# Side-chain changes in a minibinder against a DUF4065 domain-containing protein

The target was a DUF4065 domain-containing protein from Bacillota.

Target sequence: MVYDVLDISEYVLNYCETKGKPISNLKLQKILFYIQCEYIRQNKGLLFDNQMECWTYGICIPDSYLHYASWSSTDIFGVKLMEGISFDNETKRIINRVVDQYIDWKVWYLVELNQKEKIWKNNFIQGYDYTDIGYYKINHKELIEYVLGGSYESKM

Starting binder sequence: MSGLSAEELRARIVKYKKEIKKVAKRFKKLLDRYRRVHAAREAAAAGAGTGGPDYIDEEEFNRLKARFAYELHLSDTLEHKLFLAQEALAALQ

Modelled complex:
Amino acid sequence: MVYDVLDISEYVLNYCETKGKPISNLKLQKILFYIQCEYIRQNKGLLFDNQMECWTYGICIPDSYLHYASWSSTDIFGVKLMEGISFDNETKRIINRVVDQYIDWKVWYLVELNQKEKIWKNNFIQGYDYTDIGYYKINHKELIEYVLGGSYESKM
Amino acid sequence: MSGLSAEELRARIVKYKKEIKKVAKRFKKLLDRYRRVHAAREAAAAGAGTGGPDYIDEEEFNRLKARFAYELHLSDTLEHKLFLAQEALAALQ
């Protein structure tokens, strides 16, 4: 069973806040991408199946980004974990390790790191494409192949 | 930001913060509309029909998404400019 990205997002935001280091929406998006990549690398499957897209400032998950859009650029806090959702210890360990790696980074350095990923570089279309076409959508097979096929280098 | 004085950088920081607030107000209105439209379209796909006040067709929904993408891009661009100005100012001090 895969999770909804909002469950992962709530966990990450709550975890960051309990460490006294709340994060912004854009930073959440970068961290979510690296959580998914590390989960695929270790477990050979997706943690969440929400669509990822190649946006101007790296890979974003629109369902999560739009959910927290009212925070604009400010750090998100006050997020409570949804009742009834529980992660096993291995999943928590993966999430916590990725968060701990990046929690002290300024978001724009994470954007730079994310823009070096070939899955973004090869698919991002520069310019005014705010039309019906929209941003490039990364399908699940493509993402899994990117991570397991040797193009993704673990940062853990 | 190279070559700007501390006074010029402070002025840009104030300007970018004001612009970010203006974009945030526009975005809040778009977000409110998007949520209602999205819910109406999901209801229509589940069989509730297209007669509600918040239903818009696919072409107009794509235009609404394009406005979203534009405002998000503008907001992120202003935040990036603000970050660069703040970094440049810190380097002078």

All structures and mutation effects described here were computed predictions rather than measurements.

## R63→G

R63, on the binder's second helix, had no persistent contact with the target. Glycine was predicted to be harmless, and the starting design remained the parent, the best design so far. G63 made no lasting contact either, which probably explains the tolerance, although binder H73 lost a hydrogen bond to target Y130.

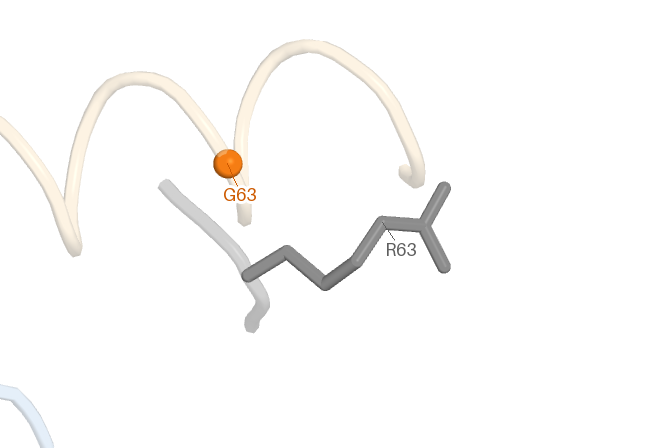
R63→G, with no target residue near enough to draw; close-ups show old side chains in gray, new ones in orange and target residues in blue. Only one of the repeated predictions is pictured each time, with dashes for its possible hydrogen bonds; the text goes by what most predictions agree on, which may be fewer bonds.

## F68→I

Binder F68, on the second helix, rested against target L66. Isoleucine was predicted to be helpful, and this variant became the parent. I68 kept the same partner, suggesting that a smaller aliphatic side chain fitted this leucine better than a ring did.

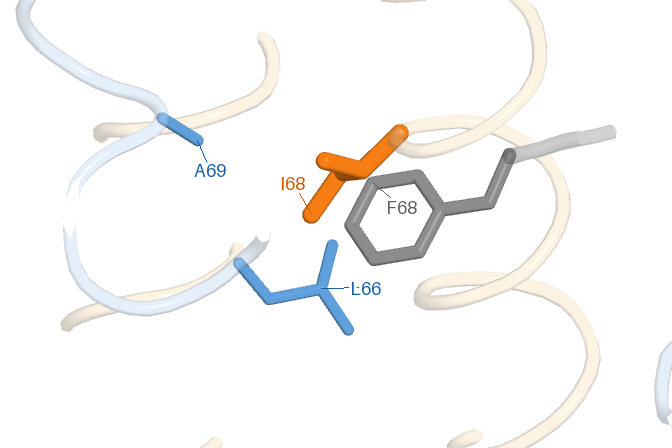
F68→I beside target L66 and A69.

## L72→F

One turn along, binder L72 lay against target Y65 and A69. The change to phenylalanine was predicted to be harmful and was dropped. F72 kept those partners, but binder H73 shifted away from target Y57, and binder S75 lost its hydrogen bond to target S72. The larger ring may have displaced its neighbours.

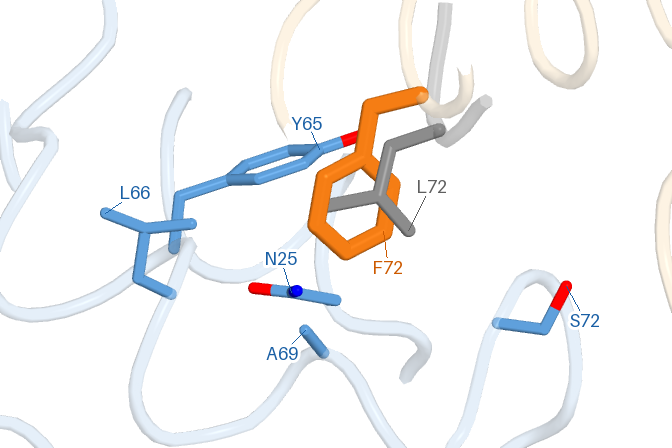
L72→F among target N25, Y65, L66, A69 and S72.

## R35→Q/H80→L

R35, on the binder's first helix, grazed target S70, while H80, on the second, leaned on target W108. Together the mutations were predicted to be harmful, so the parent stood. Q35 had no stable partner, and L80 still met W108. Losing either the arginine's reach or the histidine's polar ring could have been responsible.

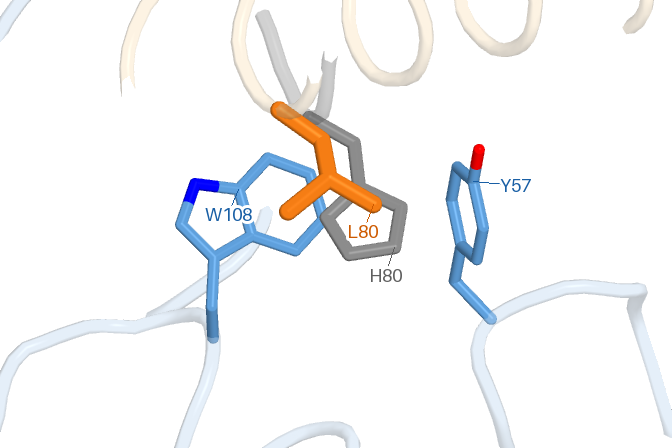
H80→L beside target Y57 and W108.

## D76→G

Binder D76, on the second helix, sat against target Y57 and hydrogen-bonded to target Y65. Glycine here was predicted to be harmful and was not kept. G76 only brushed target Y57 and W108. The likely cost was the carboxylate's bond to the tyrosine hydroxyl, though glycine can also destabilize a helix.

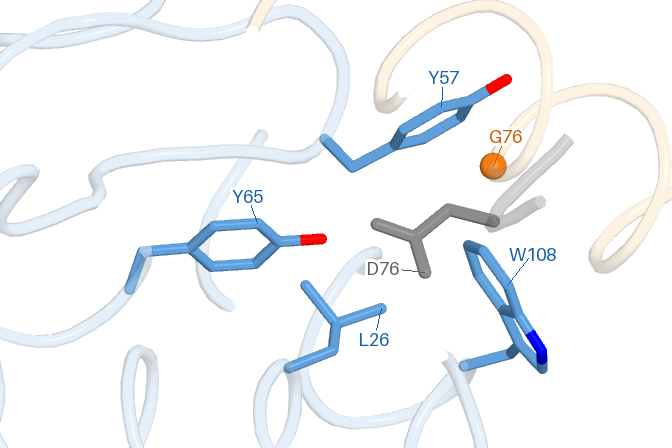
D76→G among target L26, Y57, Y65 and W108.

## D76→I/H80→V

In the parent, D76 touched target Y57 and bonded to target Y65, while H80 met target W108. This pair was predicted to be very harmful and was discarded. The binder could no longer be placed reliably on the target, so its contacts were unknown. Plausibly, these β-branched, nonpolar residues suited neither the helix nor the polar groups facing them.

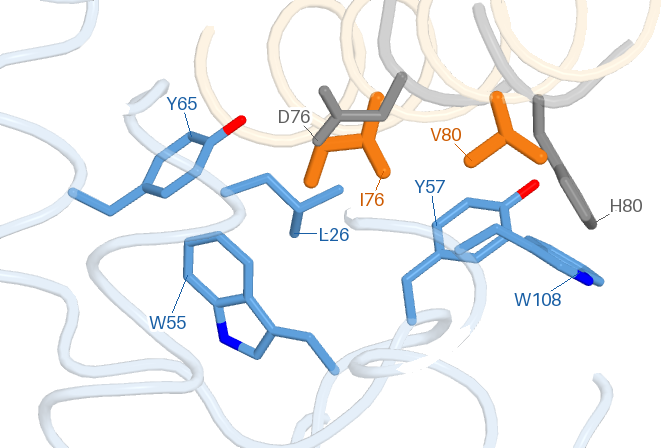
D76→I/H80→V with target L26, W55, Y57, Y65 and W108.

## F27→L/H80→R

Binder F27, on the first helix, contacted target A69, and binder H80 contacted target W108. The combination was predicted to be helpful and became the parent. L27 lay against target S72, while R80 reached target Y57 as well as W108. Binder S75 also gained a hydrogen bond to target S73. The helices may have settled more closely, but neither mutation could be credited alone.

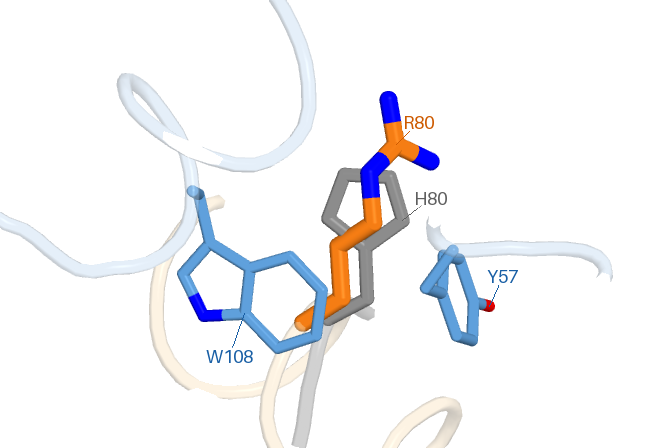
H80→R next to target Y57 and W108.

## H73→L/F83→D

On the binder's second helix, H73 touched target T56, Y57 and Y130, and F83 covered target K106, W108 and Y109. Replacing both was predicted to be harmless, leaving the parent unchanged. L73 retained T56 and Y57, whereas D83 had no lasting contact. Binder E87 regained a salt bridge to target K106, which may have offset the lost packing.

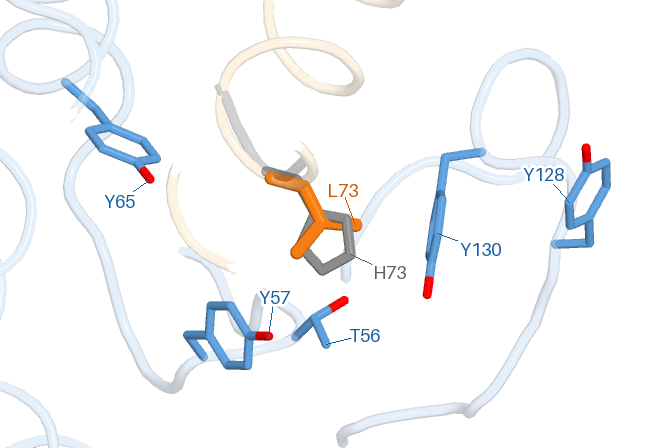
H73→L with target T56, Y57, Y65, Y128 and Y130.

## A69→R/R80→H

The binder's A69, on the second helix, scarcely reached target W55, L66 and I133, while its R80 lay along target Y57 and W108. This variant was predicted to be helpful and became the parent. R69 pressed against target W55 and Y135 and hydrogen-bonded to the backbone of target T131; the restored H80 kept W108. Arginine probably bridged a gap that alanine left open, although its effect was not isolated.

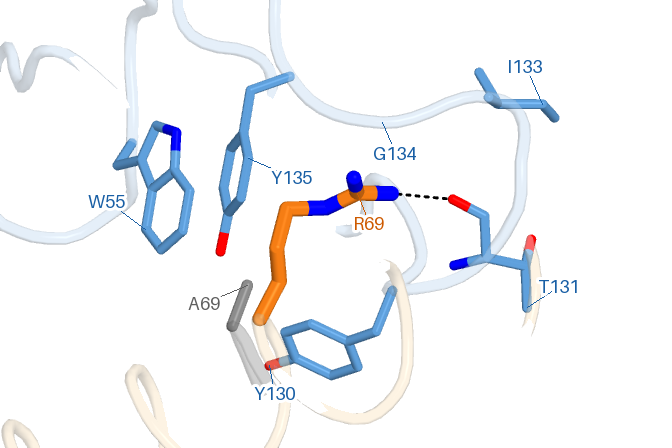
Binder A69→R near target W55, T131, I133 and Y135.

## I20→V/F83→W

Binder I20, on the first helix, skimmed target S73, and binder F83 rested on target K106, W108 and Y109. The pair was predicted to be harmless but was not carried forward. V20 stayed marginal, and W83 kept W108 and Y109, while the salt bridge from binder E87 to target K106 disappeared. Either ring seemed adequate for this aromatic patch.

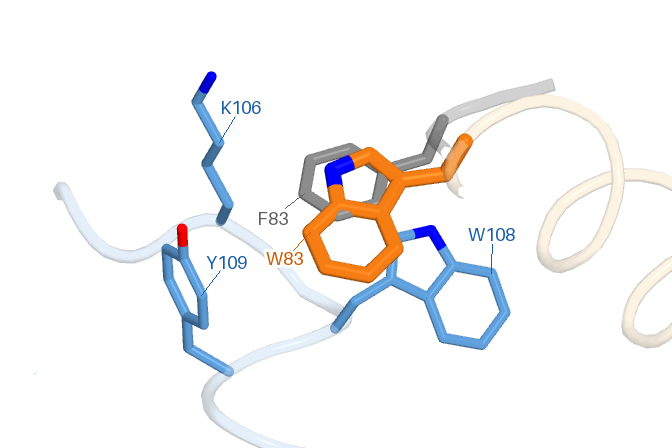
F83→W beside target K106, W108 and Y109.

## L31→G/E79→Y

L31, on the binder's first helix, lay against target A69 and S70; E79, on the second, touched and hydrogen-bonded to target S73. These mutations were predicted to be very helpful, and both entered the parent. G31 made only faint contact, and Y79 leaned on S73 without the bond. Binder L27 now met target S72, and binder Y34 met target L66 and H67. Removing the leucine may have let the first helix approach, or the ring may have provided a better packing surface; the effects were not separated.

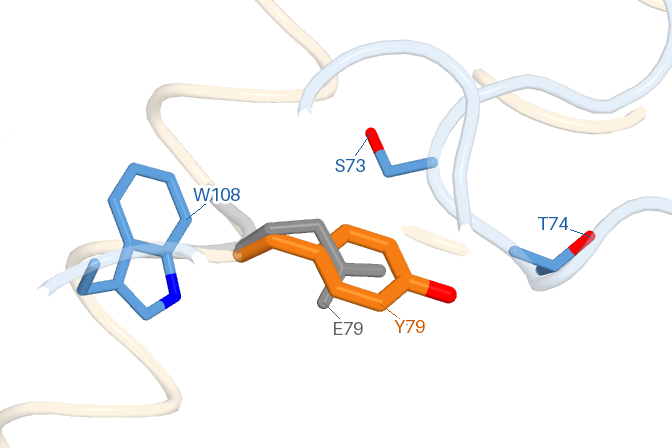
E79→Y near target S73, T74 and W108.

## I68→N/Y79→F

Binder I68 contacted target L66, and binder Y79 contacted target S73. The prediction was that changing both was harmless, and the parent stood. N68 only grazed target L66 and A69, while F79 touched target S73 and T74. The tyrosine hydroxyl thus appeared dispensable, unless the mutations had offsetting effects.

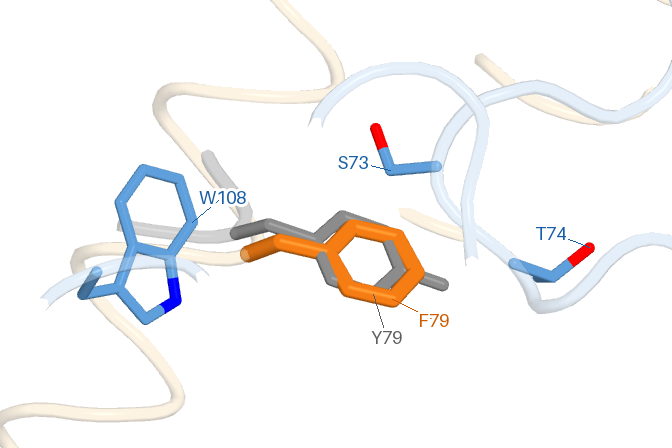
Y79→F near target S73, T74 and W108.

## D32→R

D32, on the binder's first helix, made glancing contact with target S70. Reversing its charge was predicted to be harmless, and the parent kept aspartate. R32 was just as loosely engaged with S70, suggesting that charge mattered little at this edge.

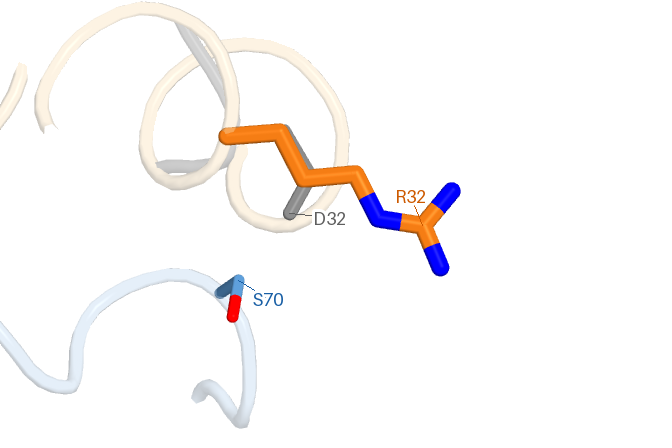
D32→R beside target S70.

## D76→E

In this parent, D76 nestled against target L26 and Y57 and hydrogen-bonded to target Y65 and S73. Glutamate was predicted to be harmless but was not adopted. E76 preserved all these interactions. Set against the glycine variant, this suggested that the carboxylate mattered more than the exact side-chain length.

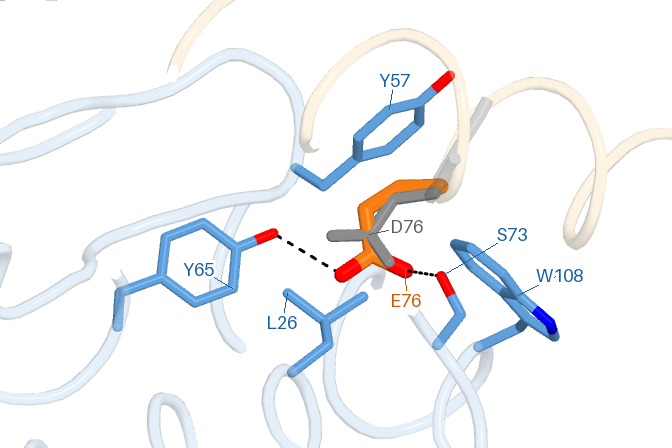
D76→E among target L26, Y57, Y65, S73 and W108.

## R35→L

Binder R35 now lay along target H67, hydrogen-bonding to its backbone and to target S70. Leucine was predicted to be harmless, with no change of parent. L35 still touched H67 but could not form those bonds, so they probably added little, as is common when water competes for polar groups.

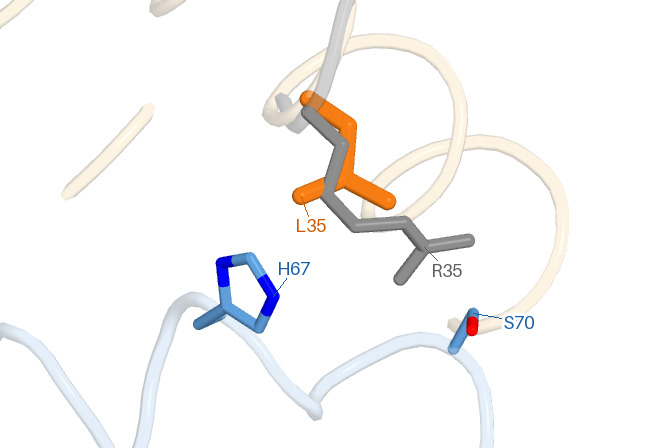
R35→L beside target H67 and S70.

## L27→W/S75→T

Binder L27 fitted against target A69 and S72, and binder S75, on the second helix, hydrogen-bonded to target S73. Predicted to be harmful, the pair was set aside. W27 kept the same partners, but T75 lost the hydrogen bond, and binder R69 lost a salt bridge to target E53. Added bulk at either position may have shifted the binder.

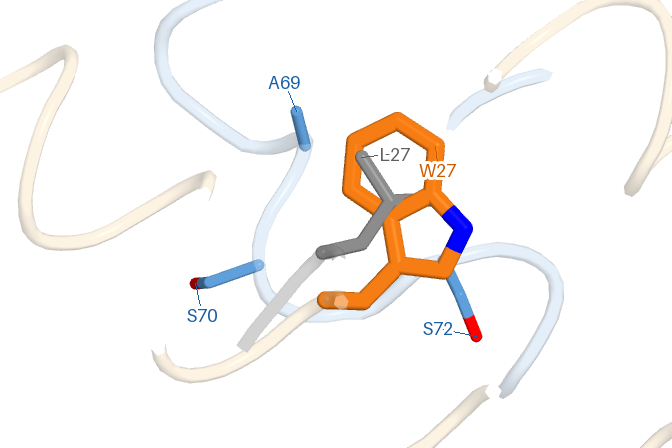
L27→W with target A69, S70 and S72.

## K28→S

K28, on the binder's first helix, only brushed target S70. Shortening it to serine was predicted to be harmless, and the parent was retained. S28 had the same slight contact, so the lysine's length and charge probably contributed little.

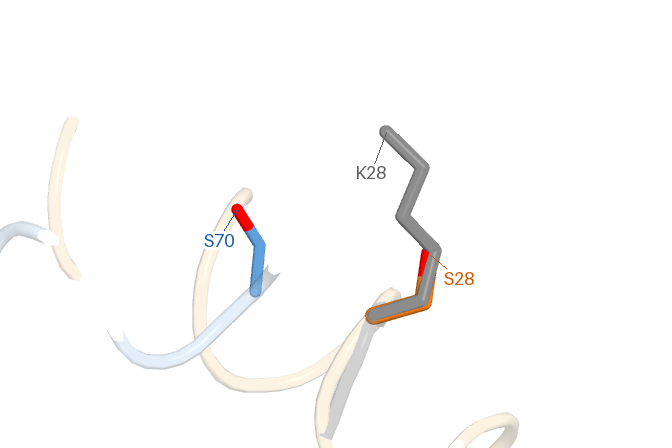
K28→S beside target S70.

## The best design and what the predictions favored

The best design was the L31→G/E79→Y variant, which carried F27→L/L31→G/F68→I/A69→R/E79→Y relative to the start. Its interface was modelled with confidence and was predicted to be far better than the starting one.

Final binder sequence: MSGLSAEELRARIVKYKKEIKKVAKRLKKLGDRYRRVHAAREAAAAGAGTGGPDYIDEEEFNRLKARIRYELHLSDTLYHKLFLAQEALAALQ

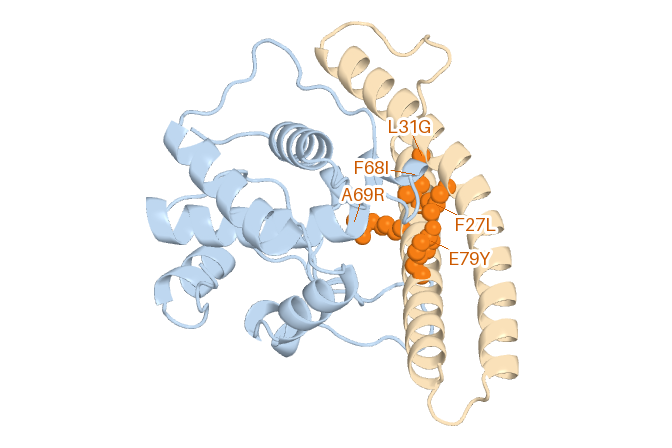
The final complex, with the target in pale blue, the binder in pale orange and side chains that differ from the start as orange spheres.

The predictions favored an interface carried mainly by the binder's second helix. The clearest preferences were a carboxylate at position 76, bonding to target Y65 and S73, leucine at 72 against target Y65 and A69, and isoleucine over phenylalanine at 68 beside target L66.

Paired mutations gave less direct support for arginine at binder position 69, reaching target E53 and W55, an aromatic ring at 79 against target S73, and histidine or arginine at 80 beside target W108. They likewise favored smaller residues on the first helix, leucine at 27 and glycine at 31, facing target A69 to S72. Binder positions 28, 32, 35 and 63 tolerated the single mutations tried.

The predictions argued against glycine at binder position 76 and phenylalanine at 72. With less certainty, because they came in pairs, aliphatic residues at 76 or 80 and extra bulk at 27 or 75 were also changes to avoid.